User: The target is a DUF2513 domain-containing protein from Sutterella.

Target sequence: MVRNWGDVREVLEDIERDRLGEKLKKLDDNLTIASQLPTTDPEAVAAHEAENRYYEHLLMLIEAGLVQGVKVRTKPAPPPWYYDIEYPRLTMEGHDLLAALRSKTVWAAVKEKAFSLSIPITIELIKTVLSSIAKGI

Starting binder: RFILLAEEGNYSLWAGYDEDTGRYYVKFRYYSDDGRISMQIYEEVTKEEYDDLKKNAKYYFEKFKKEVEEKLKR

Reply: All structures and binding outcomes here are computed predictions, not measurements.

User: The first step puts arginine in place of the binder's Ile37, which lies in strand 4 against target Tyr87. Might you tell me if this makes a weaker binder?

Reply: Not weaker, just about equivalent in the prediction. Arginine keeps the Tyr87 contact and forms a salt bridge with target Glu86, while binder Arg29 loses its bridge to target Asp29. Gain and loss may cancel. The starting binder remains the parent sequence.

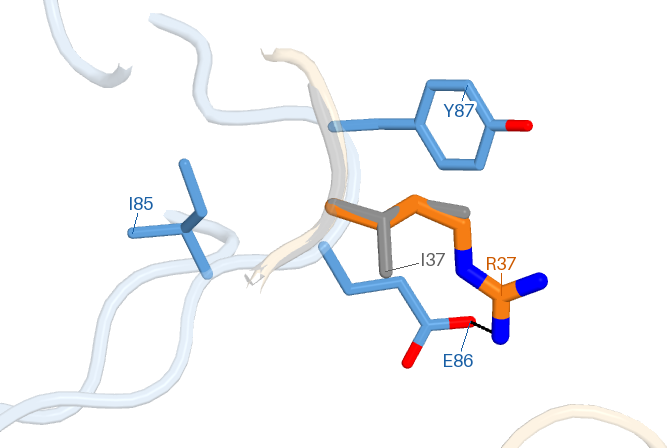
Arginine (orange) in place of Ile37 (gray), with target Ile85, Glu86 and Tyr87 (blue). Here and below, any dashes link polar atoms that lie close in one sampled model; the text counts only contacts that most of the models share.

User: Characterise the outcome of lysine in place of both Phe2 and Gly35. In strand 1, Phe2 rests on target Pro79; in a loop, Gly35 grazes target Gly21 and Ile85.

Reply: Improved predicted binding, so both changes enter the parent sequence. Lys2 hydrogen-bonds to target Thr32, and Lys35 lies along target Gly21, Glu22 and Lys25. Binder Lys27 gains a salt bridge to target Asp28, while binder Arg29 loses its bridges. Reaching the helix where glycine has no side chain may help, but neither change is isolated.

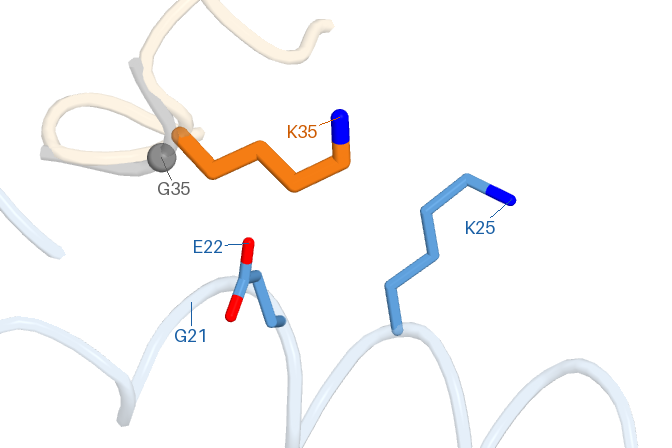
Lysine in place of Gly35, with target Gly21, Glu22 and Lys25.

User: Real talk, is lysine in place of Arg23, with leucine in place of Lys35, bad news? Strand 3's Arg23 touches target Ala77, and Lys35 has those helix contacts.

Reply: No, the prediction is neutral news, and the parent sequence stays. Lys23 has no stable target contact, Leu35 keeps target Gly21 and Glu22, and binder Lys71 pairs with target Asp84. A positive charge at position 35 seems dispensable.

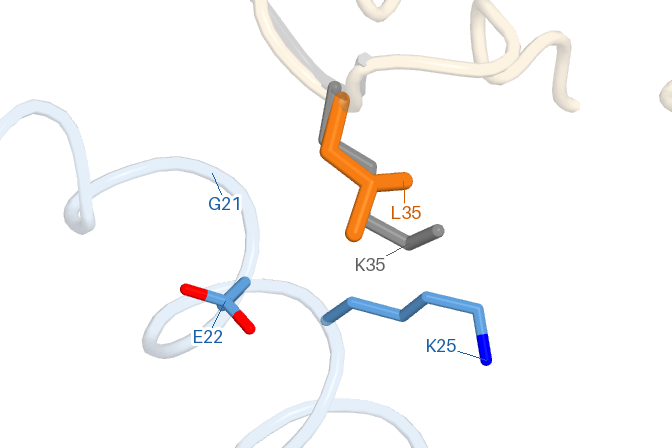
Leucine in place of Lys35, with target Gly21, Glu22 and Lys25.

User: In strand 4, Ile37 touches target Glu86 and Tyr87, and Gln40's backbone hydrogen-bonds to target Asp84. I wonder whether glutamine in place of Ile37 and isoleucine in place of Gln40 weaken the binder.

Reply: Yes, a weaker binder is predicted, and neither is kept. The old contacts persist, and Ile40 and binder Tyr31 add packing against target Tyr83, so the contacts don't explain the decline.

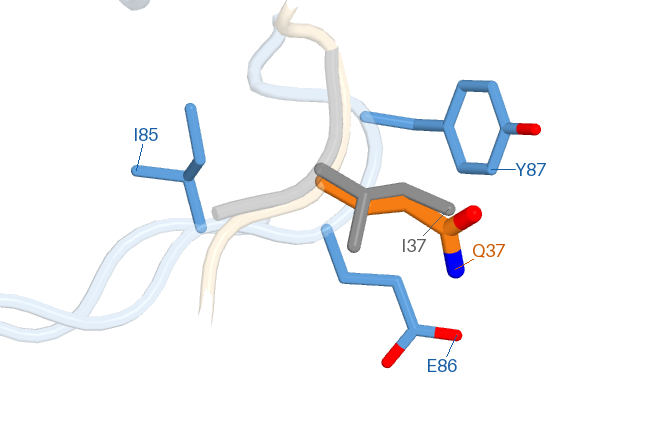
Glutamine in place of Ile37, with target Ile85, Glu86 and Tyr87.

User: Characterise leucine in place of Lys2, which bonds to target Thr32, together with histidine in place of Gln40, whose backbone bonds to target Asp84.

Reply: Improved binding in the model, making this the parent sequence. Leu2 settles against target Pro79. His40 keeps the Asp84 bond, nestles against target Tyr82 and Tyr83, and hydrogen-bonds to Tyr83's backbone. Leucine suits proline's nonpolar ring, and histidine offers both a flat face and polar nitrogens, so either could contribute.

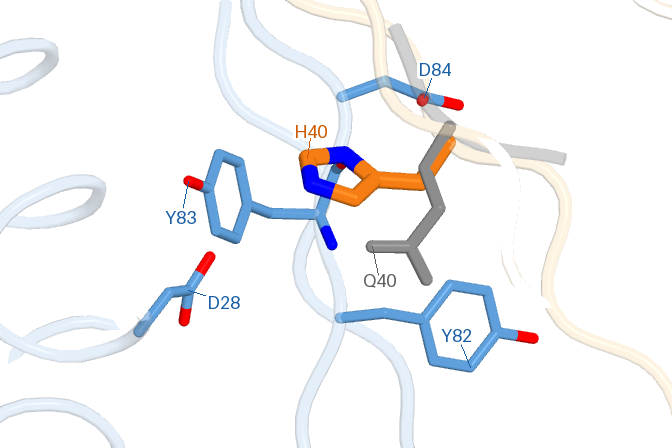
Histidine in place of Gln40, with target Asp28, Tyr82, Tyr83 and Asp84.

User: Loop residue Arg36 has a salt bridge to target Asp18 and a backbone bond to target Tyr87. Is lysine in place of Arg36 bad news, alongside arginine in place of the tyrosine-facing His40?

Reply: No, it's neutral news for predicted binding, and the parent sequence stands. Lys36 keeps the backbone bond but loses the bridge. Arg40 forms salt bridges with target Asp28 and Glu51 and bonds to the backbone of target Trp81 and Tyr83, which may compensate.

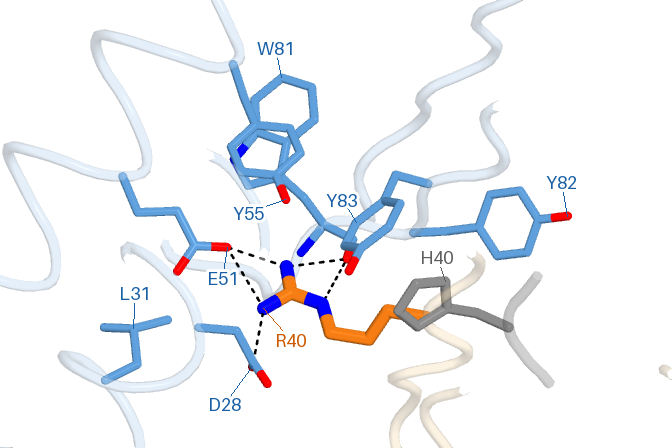
Arginine in place of His40, with target Asp28, Glu51, Trp81 and Tyr83.

User: Strand 4's Tyr42 lies against target Lys75 and Tyr82 and hydrogen-bonds to target Pro79's backbone. Might alanine in place of Tyr42 make a weaker binder?

Reply: Yes, it is predicted to be weaker, so tyrosine stays. Alanine still touches Tyr82, and its backbone bonds to Lys75, but the Lys75 packing and Pro79 bond disappear. A methyl group probably cannot reach far enough toward this target loop.

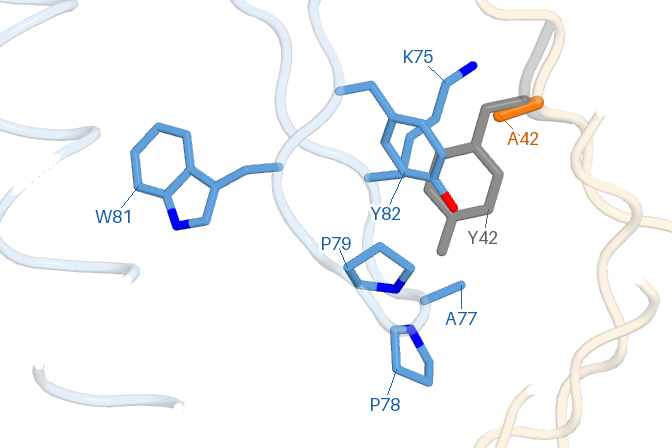
Alanine in place of Tyr42, with target Lys75, Pro79 and Tyr82.

User: Characterise tyrosine in place of Leu2 plus tryptophan in place of Ser38. Leu2 touches target Pro79, while Ser38, in strand 4, pairs backbone to backbone with target Ile85.

Reply: Greatly impaired predicted binding, and both are dropped. The binder cannot be placed reliably, so its new contacts are unknown. Bulky tryptophan might obstruct the strand pairing, though Tyr2 could also be responsible.

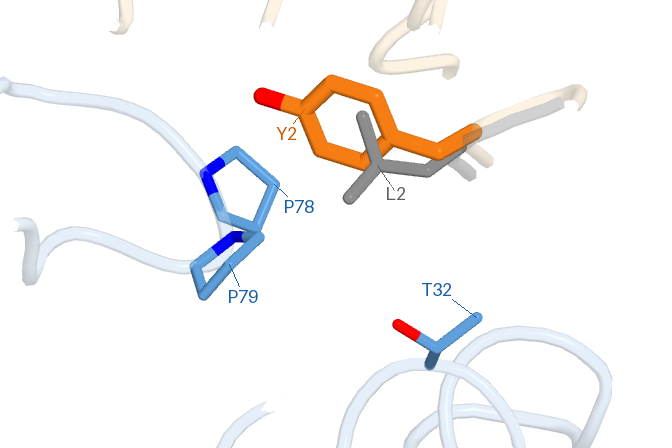
Tyrosine in place of Leu2, overlaid on the parent's pose, with target Thr32, Pro78 and Pro79.

User: Strand 2's Asp18 touches target Pro78, and strand 4's Glu43 forms a salt bridge with target Lys75. Frankly, are methionine in place of Asp18 and tryptophan in place of Glu43 bad news?

Reply: Yes, predicted binding suffers badly, so the parent sequence stays. Met18 still touches Pro78, but Trp43 finds no lasting partner, and binder Tyr25 and Tyr42 lose their hydrogen bonds to the target's proline-rich loop. Losing the charge pair may loosen this region, though the two changes aren't separated.

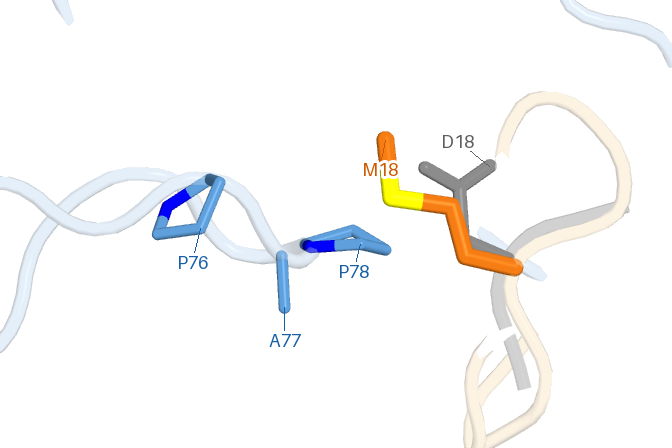
Methionine in place of binder Asp18, with target Pro76, Ala77 and Pro78.

User: Could you tell me if phenylalanine in place of Tyr42 weakens the binder? Tyrosine has that packing against target Lys75 and Tyr82 and the bond to target Pro79.

Reply: Yes, it is modelled as weaker and isn't kept. Phenylalanine preserves the packing and adds a backbone bond to Lys75, but the Pro79 bond goes, as does binder Leu2's contact there. Alanine also loses that bond, which suggests the hydroxyl matters in this parent sequence.

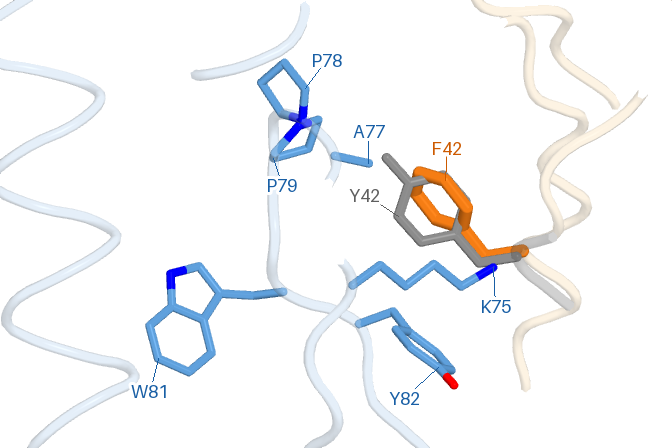
Phenylalanine in place of Tyr42, with target Lys75, Pro79 and Tyr82.

User: Characterise threonine in place of Arg1, a strand 1 residue that only brushes target Ser35.

Reply: Essentially unchanged predicted binding, so Arg1 remains. Threonine's contact with Ser35 is just as faint, and there is probably little here to lose.

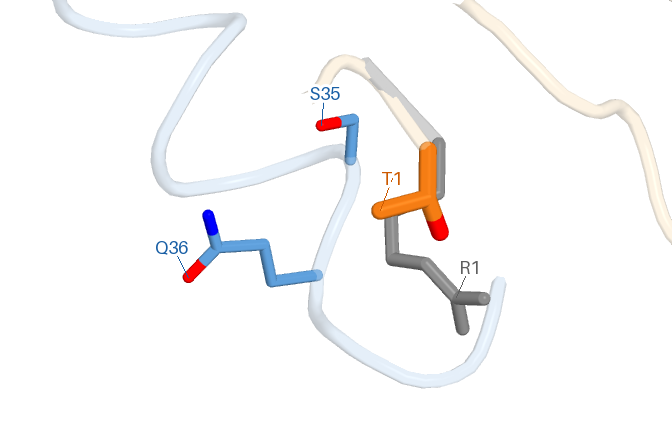
Threonine in place of Arg1, with target Ser35 and Gln36.

User: Real talk, is methionine in place of Tyr25 bad news? This strand 3 tyrosine rests on target Ala77 and hydrogen-bonds to target Pro76's backbone.

Reply: Yes, computed binding falls sharply, and tyrosine is retained. Methionine makes no consistent contact with the target. As the only change in this step, it marks Tyr25 as important, probably because a rigid aromatic side chain holds the proline-rich loop better than a flexible one.

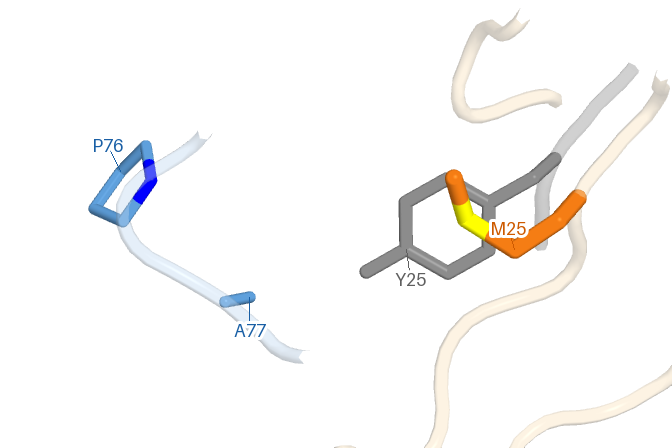
Methionine in place of Tyr25, with target Pro76 and Ala77.

User: I wonder whether aspartate in place of Tyr25 and alanine in place of Tyr31 weaken binding. Tyr25 holds that loop; Tyr31, also in strand 3, packs against and hydrogen-bonds with target Lys25 and Tyr83.

Reply: Yes, a far weaker binder is predicted, and both are discarded. Neither short side chain keeps hold of the target, and binder Arg29 loses the salt bridges it has to target Asp28 and Asp29 in this parent sequence. Removing Tyr25 might be enough to explain this, so Tyr31's share is uncertain.

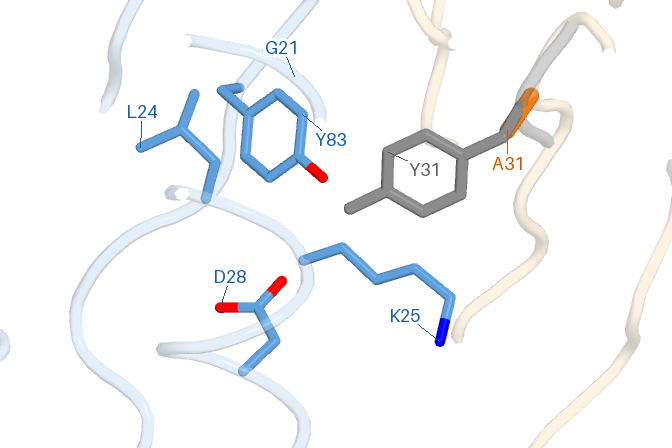
Alanine in place of Tyr31, with target Lys25, Asp28 and Tyr83.

User: Characterise arginine in place of Ile37 in the current parent sequence, where isoleucine touches target Glu86 and Tyr87.

Reply: Improved predicted binding, and the change is carried forward. Arg37 leans on Tyr87, with no salt bridge to Glu86. Elsewhere, binder Leu2 leaves target Pro79 and bonds through its backbone to target Ser35, binder Tyr25 trades its bond to target Pro76 for packing, and binder Arg29 packs against target Lys25. The local contacts don't explain the gain. Since this change is neutral in the starting binder, its value seems to depend on the other changes present.

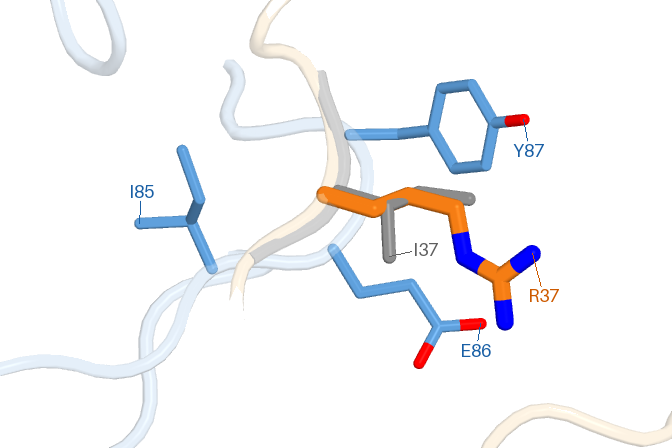
Arginine in place of Ile37, with target Ile85, Glu86 and Tyr87.

User: Binder Arg23 now touches target Pro76, while His40 touches target Tyr82 and bonds to target Asp84 by both side chain and backbone. Are methionine in place of Arg23 and phenylalanine in place of His40 bad news?

Reply: Yes, expected binding suffers greatly, and neither is kept. Met23 has no firm target contact, and binder Glu44 also leaves Pro76. Phe40 lies against target Tyr82 and Tyr83 and keeps the backbone bond, but its ring cannot hydrogen-bond to Asp84. Polarity at position 40 may matter, as may the lost loop contacts.

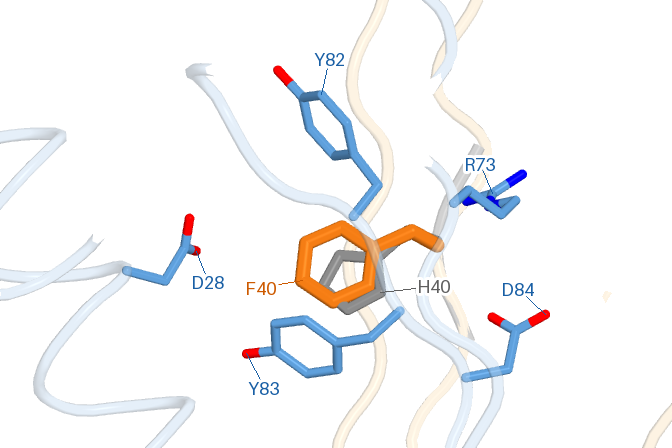
Phenylalanine in place of His40, with target Tyr82, Tyr83 and Asp84.

User: Might tryptophan in place of Arg29 and aspartate in place of Ser38 make a weaker binder? Strand 3's Arg29 pairs with target Asp28 and Asp29 beside the like-charged target Lys25, and Ser38 bonds to target Ile85's backbone.

Reply: Yes, much weaker by prediction, so the parent sequence stands. No trustworthy bound arrangement emerges from which to read contacts. Tryptophan removes a positive charge facing an acidic patch, and aspartate cannot donate a side-chain hydrogen bond as serine does; either could be costly.

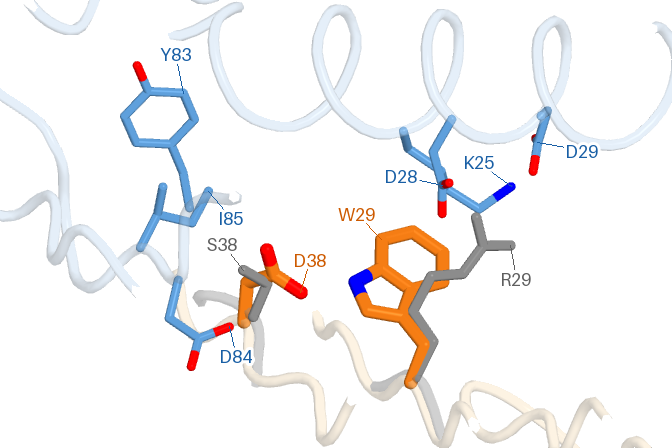
Aspartate in place of Ser38 and tryptophan in place of Arg29, overlaid on the parent's pose, with target Asp28, Asp29 and Ile85.

User: Which design comes out best, and what does this target want from a binder?

Reply: The best carries Leu2, Lys35, Arg37 and His40. It has a confidently modelled interface and is predicted to bind far better than the start.

Final binder: RLILLAEEGNYSLWAGYDEDTGRYYVKFRYYSDDKRRSMHIYEEVTKEEYDDLKKNAKYYFEKFKKEVEEKLKR

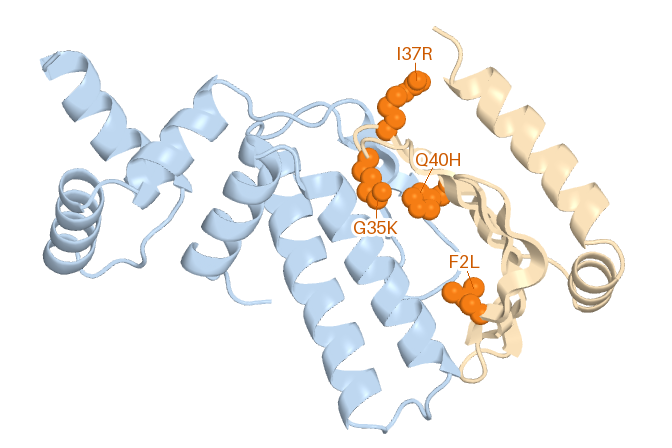
The final complex, with the target pale blue, the binder pale orange and the changed side chains as orange spheres.

The predictions favor a binder whose strand 4 and preceding loop make backbone hydrogen bonds along target Asp84 to Tyr87. Paired changes tentatively point to a small serine at 38 and a hydrogen-bonding side chain such as histidine at 40. Arginine at 37 can help, depending on context.

The clearest preference is for tyrosine at binder positions 25 and 42, against the target stretch from Lys75 to Tyr82. On the target helix, the best design meets Asp28 and Asp29 with its positive Lys27 and Arg29, covers Gly21 and Lys25 with its Tyr31 and Lys35, and sets its nonpolar Leu2 and Trp14 against Thr32. Binder Arg36 pairs with target Asp18, while position 1 tolerates threonine.

The predictions argue against trading Tyr25 for a nonaromatic residue or removing Tyr42's hydroxyl. Less certainly, they disfavor bulk or negative charge at 38, purely nonpolar residues at 40, and tryptophan in place of the charged Arg29 or Glu43.